Target, an SRPBCC family protein from Bacteroidota: MTEIKSNKSCITMPISEVYAYLSVPANYEVLMPSTVRSFIATDDSATLDIQGLGSVVLAITERNEPTNIVMLPQNKVPFKFDLQWHLKSLSENETEVQAVINAELNFMMKMMAEKLLTDFLNVQVHKLSGHLK

Starting antibody Fv, numbered sequentially along each chain: VH: EVQLQESGPSLVKPSQTLSLTCSVTGDSITDDQWSWIRKFPGNKLEYMGYIGPFGSTYYHPSLKSRISITRDTSKNQHYLQLSSVTTEDTATYYCANHRFTYWGEGTLVTVSA VL: DIVLTQSPATLSVTPGDSVSLSCRASQSVSSQLHWYQQKSHESPRLLIKYASFRASGIPSRFSGSGSGTDFTLSINSVETEDFGMYFCQQRRSRSYTFGGGTKLEIK

Co-folded model of the target and the binder:
């Protein structure tokens, strides 16, 4: 299992507010990098069409308020993975966020995909910080 | 800072199409979701729908057969079209960003013969 | 659609009074409930995000509470600039809905 982490970022906002924002799949549309060609959300899932990877349906399967959200693919994907958001309160109005993908990647997939997945996560964290500031 | 301004005709005849423009400054319309909301006489607010950063749309089911939201990214504008209007469509129409932190000033559209 | 019921429809008060406005959802919206103020001839103004967080620039006399189906907006010591309409909005479902509003007026 390969762990792929975004940069950590600090948002000047209470942890419960950041959590509430991230607990709604539709809110992720504005966080997507340009490699995502389309985005469709339900109340609990998002369907992403990712250039180079195809279609992924991600559903929120765990809501561990206020610190953790876990998403799992609901369709057939090239490798098993989850995508998680981790939130940590630094103070009353400061929240640290980090996105993490845990993936079953063989050596060749790891060599090819790790940078791309890291960049995918970093764009989302960057856009989240700018959007919520 | 983001500013939104609605524009279009203030009077529309029944059975015609209502067409409004939302002009956005201070942000690119490709960076957010942009919504239309209307307020009826009697102070009732109705959410109409949005257009997203990738051009996809969501429409409230009650309007789905009559509404169209489009955009022109080169002009940084998005547009509302509501077809087959009746006097029940008389309202003040607002555009807003997705988080509803920025609203346009609103424009009153009267549907009358 | 998720129906939001606001009560009372009108609240007549004297400046300095403290008041509470109710919003009840027809099904749970978790904490995806937001409050807006709209004064005469103005656009709506976001007051409270996610049930309990004041939006930027909102005075501390405004507060929100609740989760699930029952929500309250409280105004401690109403000021003359606070008179107007107050709306709740849910964003749990993409079919966002607003409450019918509460008019806060001078007695």
């Amino acid at each position: 299992m390969t762990e792929i982490k975004s940069n950590k970022s600090c948002i000047t906002m209470p942890i419960s507010e950041v959590y509430a924002y991230l607990s709604v799949p539709a809110n992720y549309e504005v966080l997507m990098p340009s490699t995502v060609r389309s985005f469709i959300a339900t109340d609990d899932s998002a369907t992403l069409d990712i250039q180079g990877l195809g279609s992924v349906v991600l559903a929120i399967t765990e809501r561990n308020e206020p610190t953790n959200i876990v998403m799992l693919p609901q369709n057939k994907v090239p490798f098993k993975f989850d995508l998680q958001w981790h939130l940590k309160s630094l103070s009353e109005n400061e929240t640290e966020v980090q996105a993490v993908i845990n993936a079953e990647l063989n050596f060749m997939m790891k060599m090819m995909a790790e940078k791309l997945l890291t960049d995918f996560l970093n764009v989302q964290v960057h856009k989240l910080s700018g959007h919520l500031k | 800072e983001v500013q939104l301004q609605e524009s279009g005709p203030s009077l529309v005849k029944p059975s015609q199409t209502l067409s409004l423009t939302c002009s956005v400054t201070g942000d690119s319309i490709t960076d957010d979701q942009w919504s239309w909301i209307r307020k009826f006489p009697g102070n009732k607010l109705e959410y109409m729908g949005y257009i997203g950063p990738f051009g996809s749309t969501y429409y409230h089911p009650s309007l789905k057969s009559r509404i169209s939201i489009t955009r022109d990214t080169s002009k940084n504008q998005h547009y509302l079209q509501l077809s087959s209007v009746t006097t029940e469509d008389t309202a003040t129409y607002y555009c807003a960003n997705h988080r509803f932190t920025y609203w346009g000033e609103g424009t009153l559209v009267t549907v009358s013969a | 659609d998720i129906v939001l019921t606001q009560s009372p429809a009108t609240l007549s008060v004297t400046p300095g009074d403290s008041v509470s406005l109710s919003c009840r959802a027809s099904q749970s919206v978790s904490s995806q409930l937001h409050w807006y103020q709209q004064k005469s001839h103005e656009s709506p103004r976001l007051l409270i995000k996610y049930a309990s967080f004041r939006a930027s620039g909102i005075p501390s006399r405004f507060s929100g509470s609740g989760s699930g189906t029952d929500f309250t907006l409280s105004i401690n010591s109403v000021e003359t600039e606070d008179f107007g309409m107050y709306f709740c909005q849910q964003r749990r479902s993409r079919s966002y809905t607003f409450g019918g509003g509460t008019k806060l007026e001078i007695k």

All structures and effects of substitutions described here are computed predictions, not measurements.

## Mutant 1: heavy-chain P53A

Heavy-chain Pro53, in CDR-H2, rests against target Glu29 and Val30. P53A probably makes no real difference to predicted affinity, and the starting design remains the incumbent. Ala53 gives up the proline's packing but forms a hydrogen bond from its backbone to target Glu29, while heavy-chain Phe54 gains contact with target Val36 and Arg37. The gains and losses may roughly cancel.

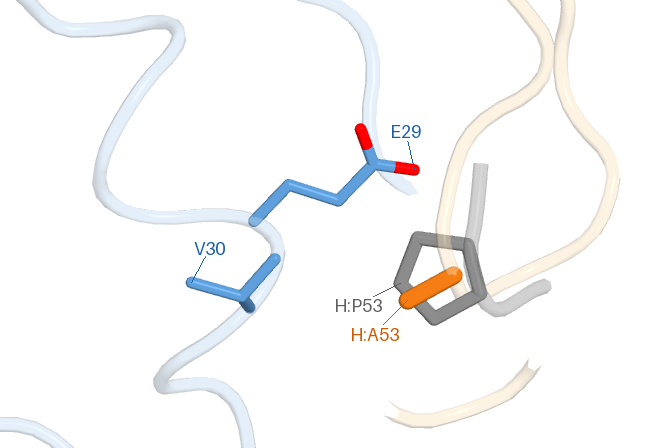
Heavy-chain P53A, with the old side chain in gray, the new one in orange, and target Glu29 and Val30 in blue. Each close-up shows one of several predicted models, with close polar atoms joined by dashes; the discussion ignores those that don't recur across predictions.

## Mutant 2: heavy-chain G52Y/F54R, light-chain Q32T/F53M

In CDR-H2, heavy-chain Gly52 grazes target Glu29 and heavy-chain Phe54 lies against target Met32. Light-chain Gln32 (CDR-L1) hydrogen-bonds to the backbone of target Ala20 and touches target Val24, while light-chain Phe53 (CDR-L2) covers target Pro14, Ser16 and Glu17. The combined mutant is predicted to bind far less avidly than the incumbent and is dropped. It cannot be placed on the target with confidence, and this mutant alone does not show which substitution is responsible.

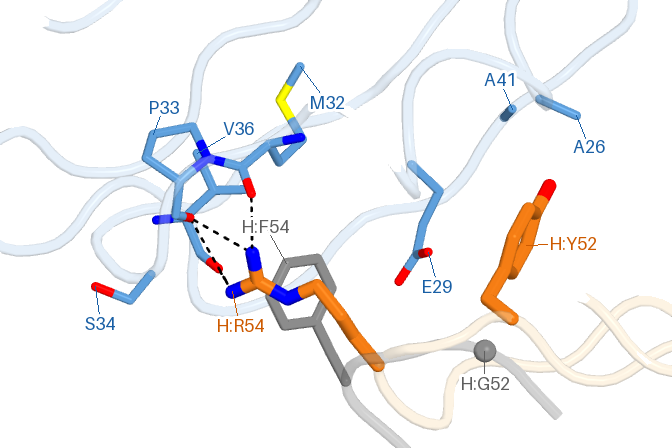
Heavy-chain G52Y/F54R near target Glu29, Met32, Pro33 and Val36.

## Mutant 3: heavy-chain F54W

F54W enlarges the CDR-H2 ring that contacts target Met32. The prediction is poorer binding, so the incumbent stands. Heavy-chain Trp54 still meets target Met32 and finds no new partner. Extra aromatic surface appears to offer nothing here, although the contacts do not explain the loss.

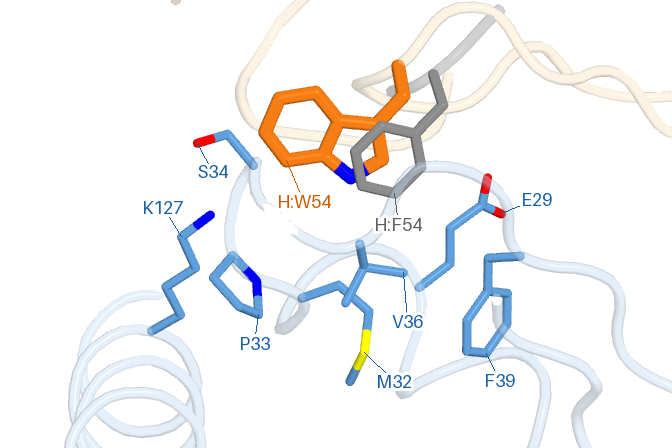
Heavy-chain F54W near target Glu29, Met32, Val36 and Phe39.

## Mutant 4: light-chain Y50F

Light-chain Tyr50, in CDR-L2, lies across target Glu17, Ala20 and Tyr21, and Y50F removes only its hydroxyl. The computed result is a large setback, and tyrosine is retained. No reliable complex emerges. The hydroxyl may suit these partly polar surroundings, but it makes no identified hydrogen bond to the target, so the size of the effect is unexplained.

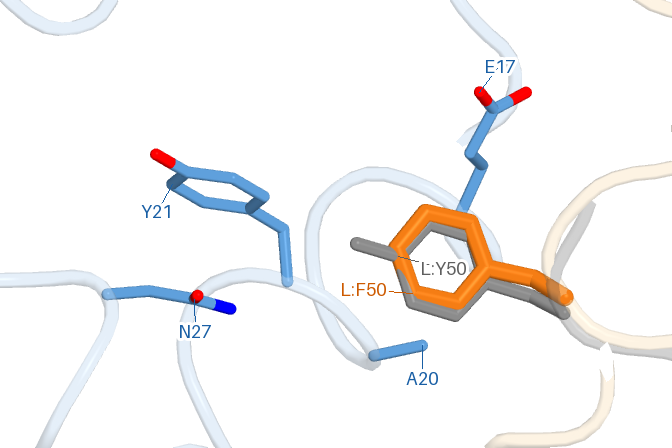
Light-chain Y50F with target Glu17, Ala20, Tyr21 and Asn27.

## Mutant 5: light-chain F53N

F53N puts a small amide in place of the CDR-L2 ring covering target Pro14, Ser16 and Glu17. Predicted affinity is probably about the same, and the incumbent is kept. Light-chain Asn53 hydrogen-bonds to target Glu17, while light-chain Tyr50 loses contact with target Tyr21. A polar interaction apparently makes up for the lost packing.

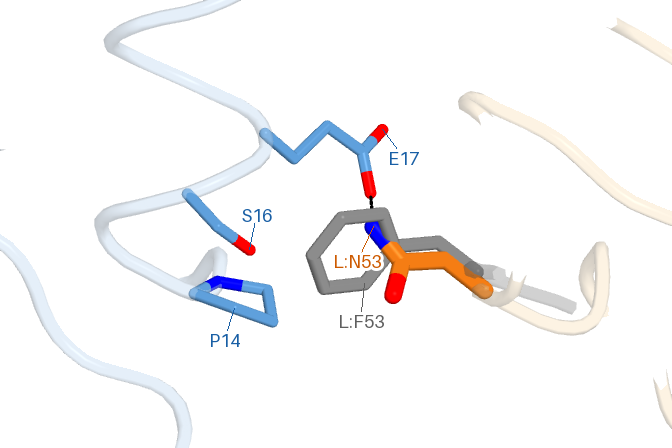
Light-chain F53N with target Pro14, Ser16 and Glu17.

## Mutant 6: light-chain S93G

Light-chain Ser93, in CDR-L3, makes only marginal contact with target Asp43. The S93G mutant is expected to bind much as the incumbent does and is not adopted. Gly93 brushes target Val24 and Asp43, and light-chain Arg92 loses its hydrogen bond to the backbone of that aspartate. The serine side chain seems to contribute little in this background.

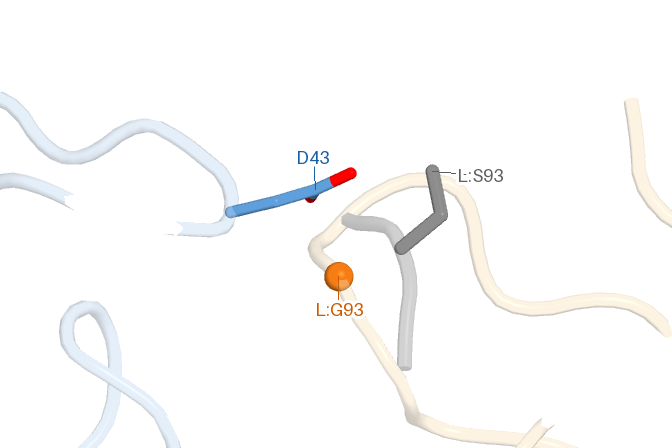
Light-chain S93G beside target Asp43.

## Mutant 7: light-chain F53M

F53M, now made alone, exchanges the ring over target Pro14, Ser16 and Glu17 for a flexible hydrophobic chain. The prediction is much poorer binding, and the incumbent stands. No dependable binding mode is found, so this substitution could by itself account for mutant 2. Because asparagine is tolerated here, loss of the ring is not a sufficient explanation, and the cause remains unclear.

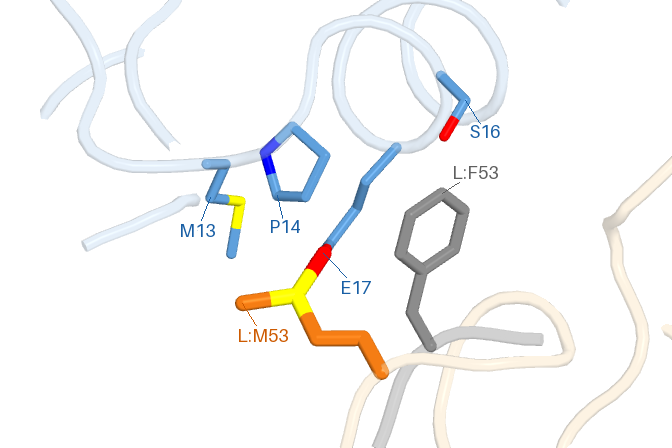
Light-chain F53M with target Met13, Pro14, Ser16 and Glu17.

## Mutant 8: heavy-chain F54K

F54K replaces the CDR-H2 ring on target Met32 with a long, positively charged side chain. This is a predicted improvement, and the mutant becomes the incumbent.

Heavy-chain Lys54 runs along target Glu29, Met32, Ser38 and Phe39 and hydrogen-bonds to the backbone of target Pro33 and Val36. Its own backbone bonds to target Glu29. The likely advantage is that its amine reaches backbone carbonyls that neither phenylalanine nor tryptophan engages. Light-chain Lys49 also gains packing against target Glu17, but the same contact appears in mutants 1, 3 and 6 without benefit.

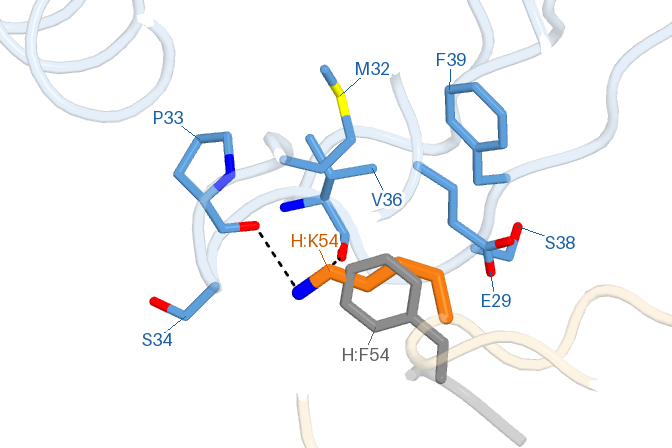
Heavy-chain F54K among target Glu29, Met32, Pro33, Val36, Ser38 and Phe39.

## Mutant 9: heavy-chain R99S

In the incumbent, heavy-chain Arg99 of CDR-H3 hydrogen-bonds to the backbone of target His131 and touches target Leu132. R99S probably lowers predicted affinity and is discarded. Ser99 has no persistent contact with the target, and neighboring heavy-chain His98 loses both its hydrogen bond and its packing with target Tyr21. Serine is plausibly too short to reach this part of the surface.

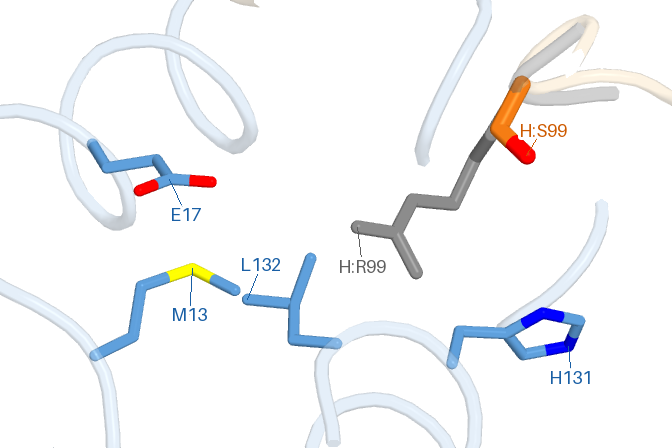
Heavy-chain R99S with target Met13, Glu17, His131 and Leu132.

## Mutant 10: light-chain Y50W

Y50W places a larger ring where the CDR-L2 tyrosine meets target Glu17, Ala20 and Tyr21. The mutant is expected to bind less avidly than the incumbent and is not carried forward. Light-chain Trp50 keeps the same partners, but heavy-chain Lys54 loses its hydrogen bond to the backbone of target Val36. Together with Y50F, this suggests that the site depends on the particular size and polarity of tyrosine.

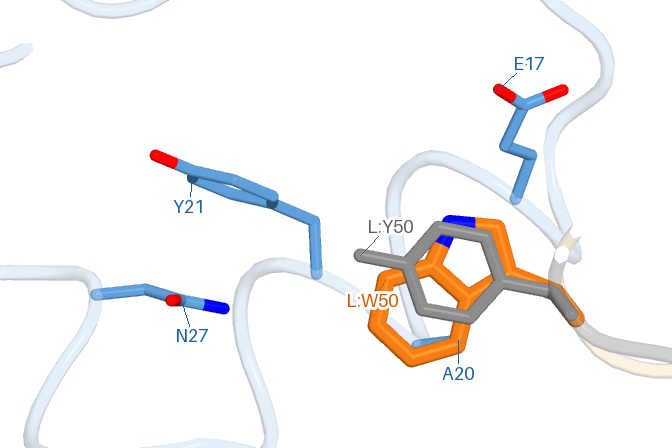
Light-chain Y50W with target Glu17, Ala20, Tyr21 and Asn27.

## Mutant 11: heavy-chain P53Y

P53Y introduces an aromatic side chain where the CDR-H2 proline meets target Glu29 and Val30. Modelled binding is far poorer, and the incumbent is unchanged. The complex is too uncertain for contacts to be assigned. Since proline and alanine both fit, the simplest inference is that tyrosine is too bulky this close to the target helix.

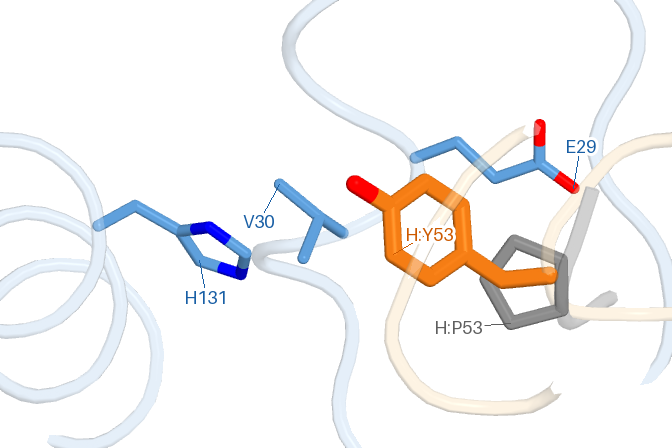
Heavy-chain P53Y with target Glu29, Val30 and His131.

## Mutant 12: heavy-chain Y50V

Heavy-chain Tyr50, in CDR-H2, only skims target Ala26 and Glu29. Y50V is a computed improvement and joins F54K in the incumbent. Val50 itself makes no lasting contact with the target. Heavy-chain Gln33 gains contact with target Val30, while heavy-chain His98 loses its hydrogen bond to target Asn27 and light-chain Lys49 loses its packing against target Glu17. The smaller residue may let its neighbors settle differently, but the contacts give no clear reason for the gain.

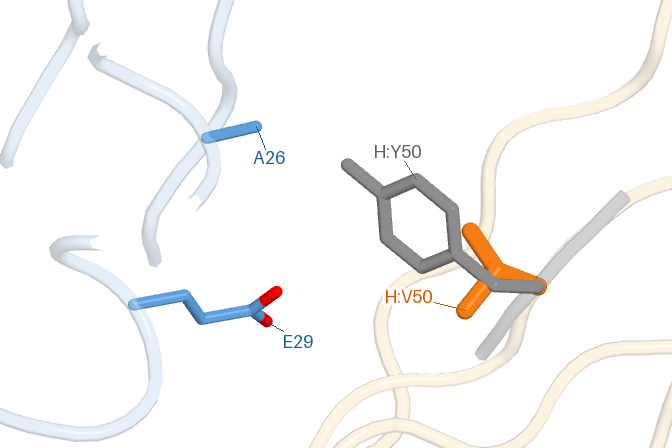
Heavy-chain Y50V near target Ala26 and Glu29.

## Mutant 13: heavy-chain P53A

P53A is now made in the heavy-chain Y50V/F54K background, where the proline still rests on target Glu29 and Val30. The result is probably a gain in predicted affinity, and the incumbent becomes heavy-chain Y50V/P53A/F54K.

The backbones of heavy-chain Ala53 and Lys54 both hydrogen-bond to target Glu29, and heavy-chain His98 regains its bond to target Asn27. In exchange, heavy-chain Ser56 loses its bond to target Glu29, and heavy-chain Gln33 and His98 lose packing against target Val30 and Tyr21, respectively. Unlike proline, alanine has a backbone NH to offer a carboxylate. That bond brings no net gain in mutant 1, so its value seems to depend on the surrounding loop, perhaps on Lys54.

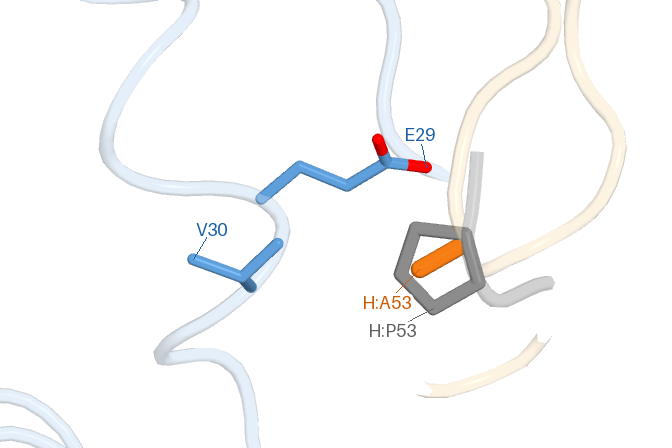
Heavy-chain P53A beside target Glu29 and Val30.

## Mutant 14: heavy-chain Q33L

Heavy-chain Gln33, in CDR-H1, lies against target Glu29 and hydrogen-bonds both to it and to the backbone of target Ala26. The Q33L mutant is predicted to bind about as well as the incumbent, which is kept. Leu33 preserves the packing without the hydrogen bonds, suggesting that they add little net stability. Heavy-chain Lys54 gains packing against target Glu29 and loses it against target Met32 and Val36.

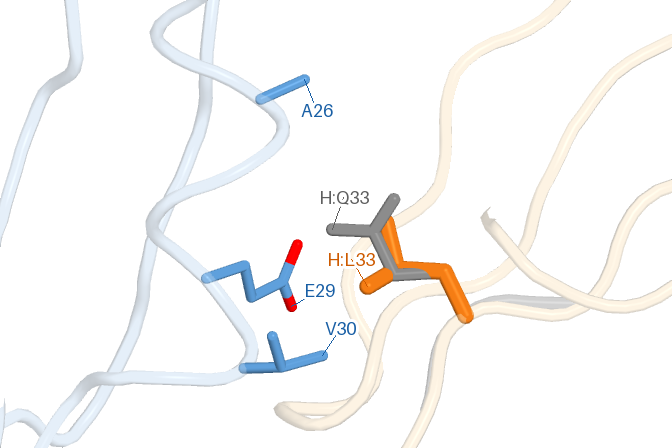
Heavy-chain Q33L with target Ala26, Glu29 and Val30.

## Mutant 15: heavy-chain Q33L/V50Y/R99L, light-chain R94L

Q33L again removes the glutamine bonded to target Ala26 and Glu29, and V50Y restores tyrosine where valine has no stable contact. Heavy-chain Arg99 lies against target Tyr21 and His131 and bonds to the latter's backbone. Light-chain Arg94, in CDR-L3, contacts target Ala26, Ala41 and Thr42, bonds to the backbone of target Ala41, and uses its own backbone to bond to target Asp43. The prediction for the combination is improved binding, and it becomes the incumbent.

Heavy-chain Leu33 sits against target Glu29 and heavy-chain Leu99 against target Tyr21, while heavy-chain Tyr50 only brushes the surface. Light-chain Leu94 retains the contacts with target Ala41 and Thr42 and the backbone bond to target Asp43, to which light-chain Ser93 now also bonds. Heavy-chain Ala53 and Lys54 gain packing against target Glu29, although the lysine loses it against target Met32 and Val36, and heavy-chain Ser56 loses a bond to the backbone of target Phe39.

Leucine may preserve the useful nonpolar reach of each arginine without the cost of partly burying a charge. No single substitution can be credited, however: Q33L alone is neutral, and V50Y reverses an earlier gain.

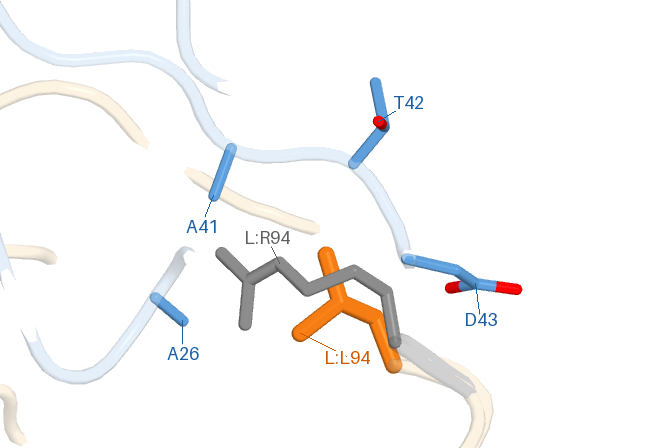
Light-chain R94L with target Ala26, Ala41, Thr42 and Asp43.

## Best design

Mutant 15 is the best design overall and is predicted to bind far better than the starting Fv. It carries heavy-chain Q33L/P53A/F54K/R99L and light-chain R94L.

Its sequence: VH: EVQLQESGPSLVKPSQTLSLTCSVTGDSITDDLWSWIRKFPGNKLEYMGYIGAKGSTYYHPSLKSRISITRDTSKNQHYLQLSSVTTEDTATYYCANHLFTYWGEGTLVTVSA VL: DIVLTQSPATLSVTPGDSVSLSCRASQSVSSQLHWYQQKSHESPRLLIKYASFRASGIPSRFSGSGSGTDFTLSINSVETEDFGMYFCQQRRSLSYTFGGGTKLEIK

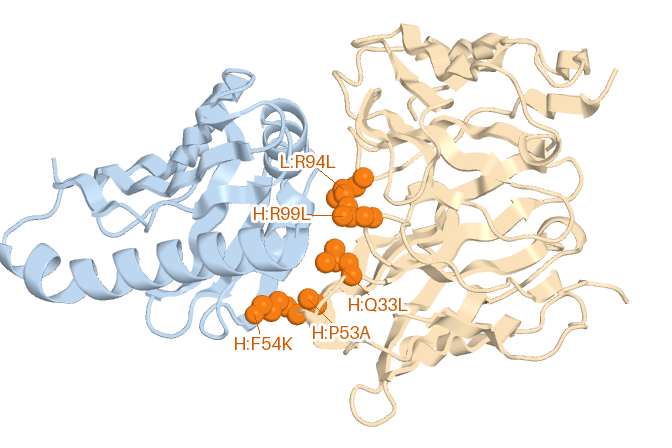
The final complex, with the target in pale blue, the binder in pale orange, and side chains that differ from the start as orange spheres.

## What the predictions favor

Around target Glu29, the predictions favor a CDR-H2 loop that offers backbone hydrogen bonds. Heavy-chain position 54 does best with lysine, which reaches the backbone of target Pro33 and Val36, and position 53 with a small residue, preferably alanine in the improved loop. Heavy-chain position 33 accepts glutamine or leucine. Heavy-chain position 50 makes little direct contact: valine helps as a single substitution, yet the best design has tyrosine.

On the target helix bearing Glu17, Ala20 and Tyr21, light-chain position 50 favors tyrosine, and light-chain position 53 accepts phenylalanine or asparagine. Heavy-chain position 99 appears to need enough length to reach the target, as arginine and leucine have. Near target Ala41 to Asp43, leucine serves at light-chain position 94, though it is tested only in combination.

The best design also retains salt bridges from light-chain Lys49 and Arg92 to target Glu17 and Asp44, respectively, and hydrogen bonds from heavy-chain His98 to target Asn27 and from light-chain Gln32 to the backbone of target Ala20. None of these residues is varied on its own.

The predictions most strongly disfavor heavy-chain P53Y and light-chain Y50F and F53M, followed by heavy-chain F54W and R99S and light-chain Y50W. Added aromatic bulk is best avoided at these close contacts, and even conservative substitutions in CDR-L2 can be costly.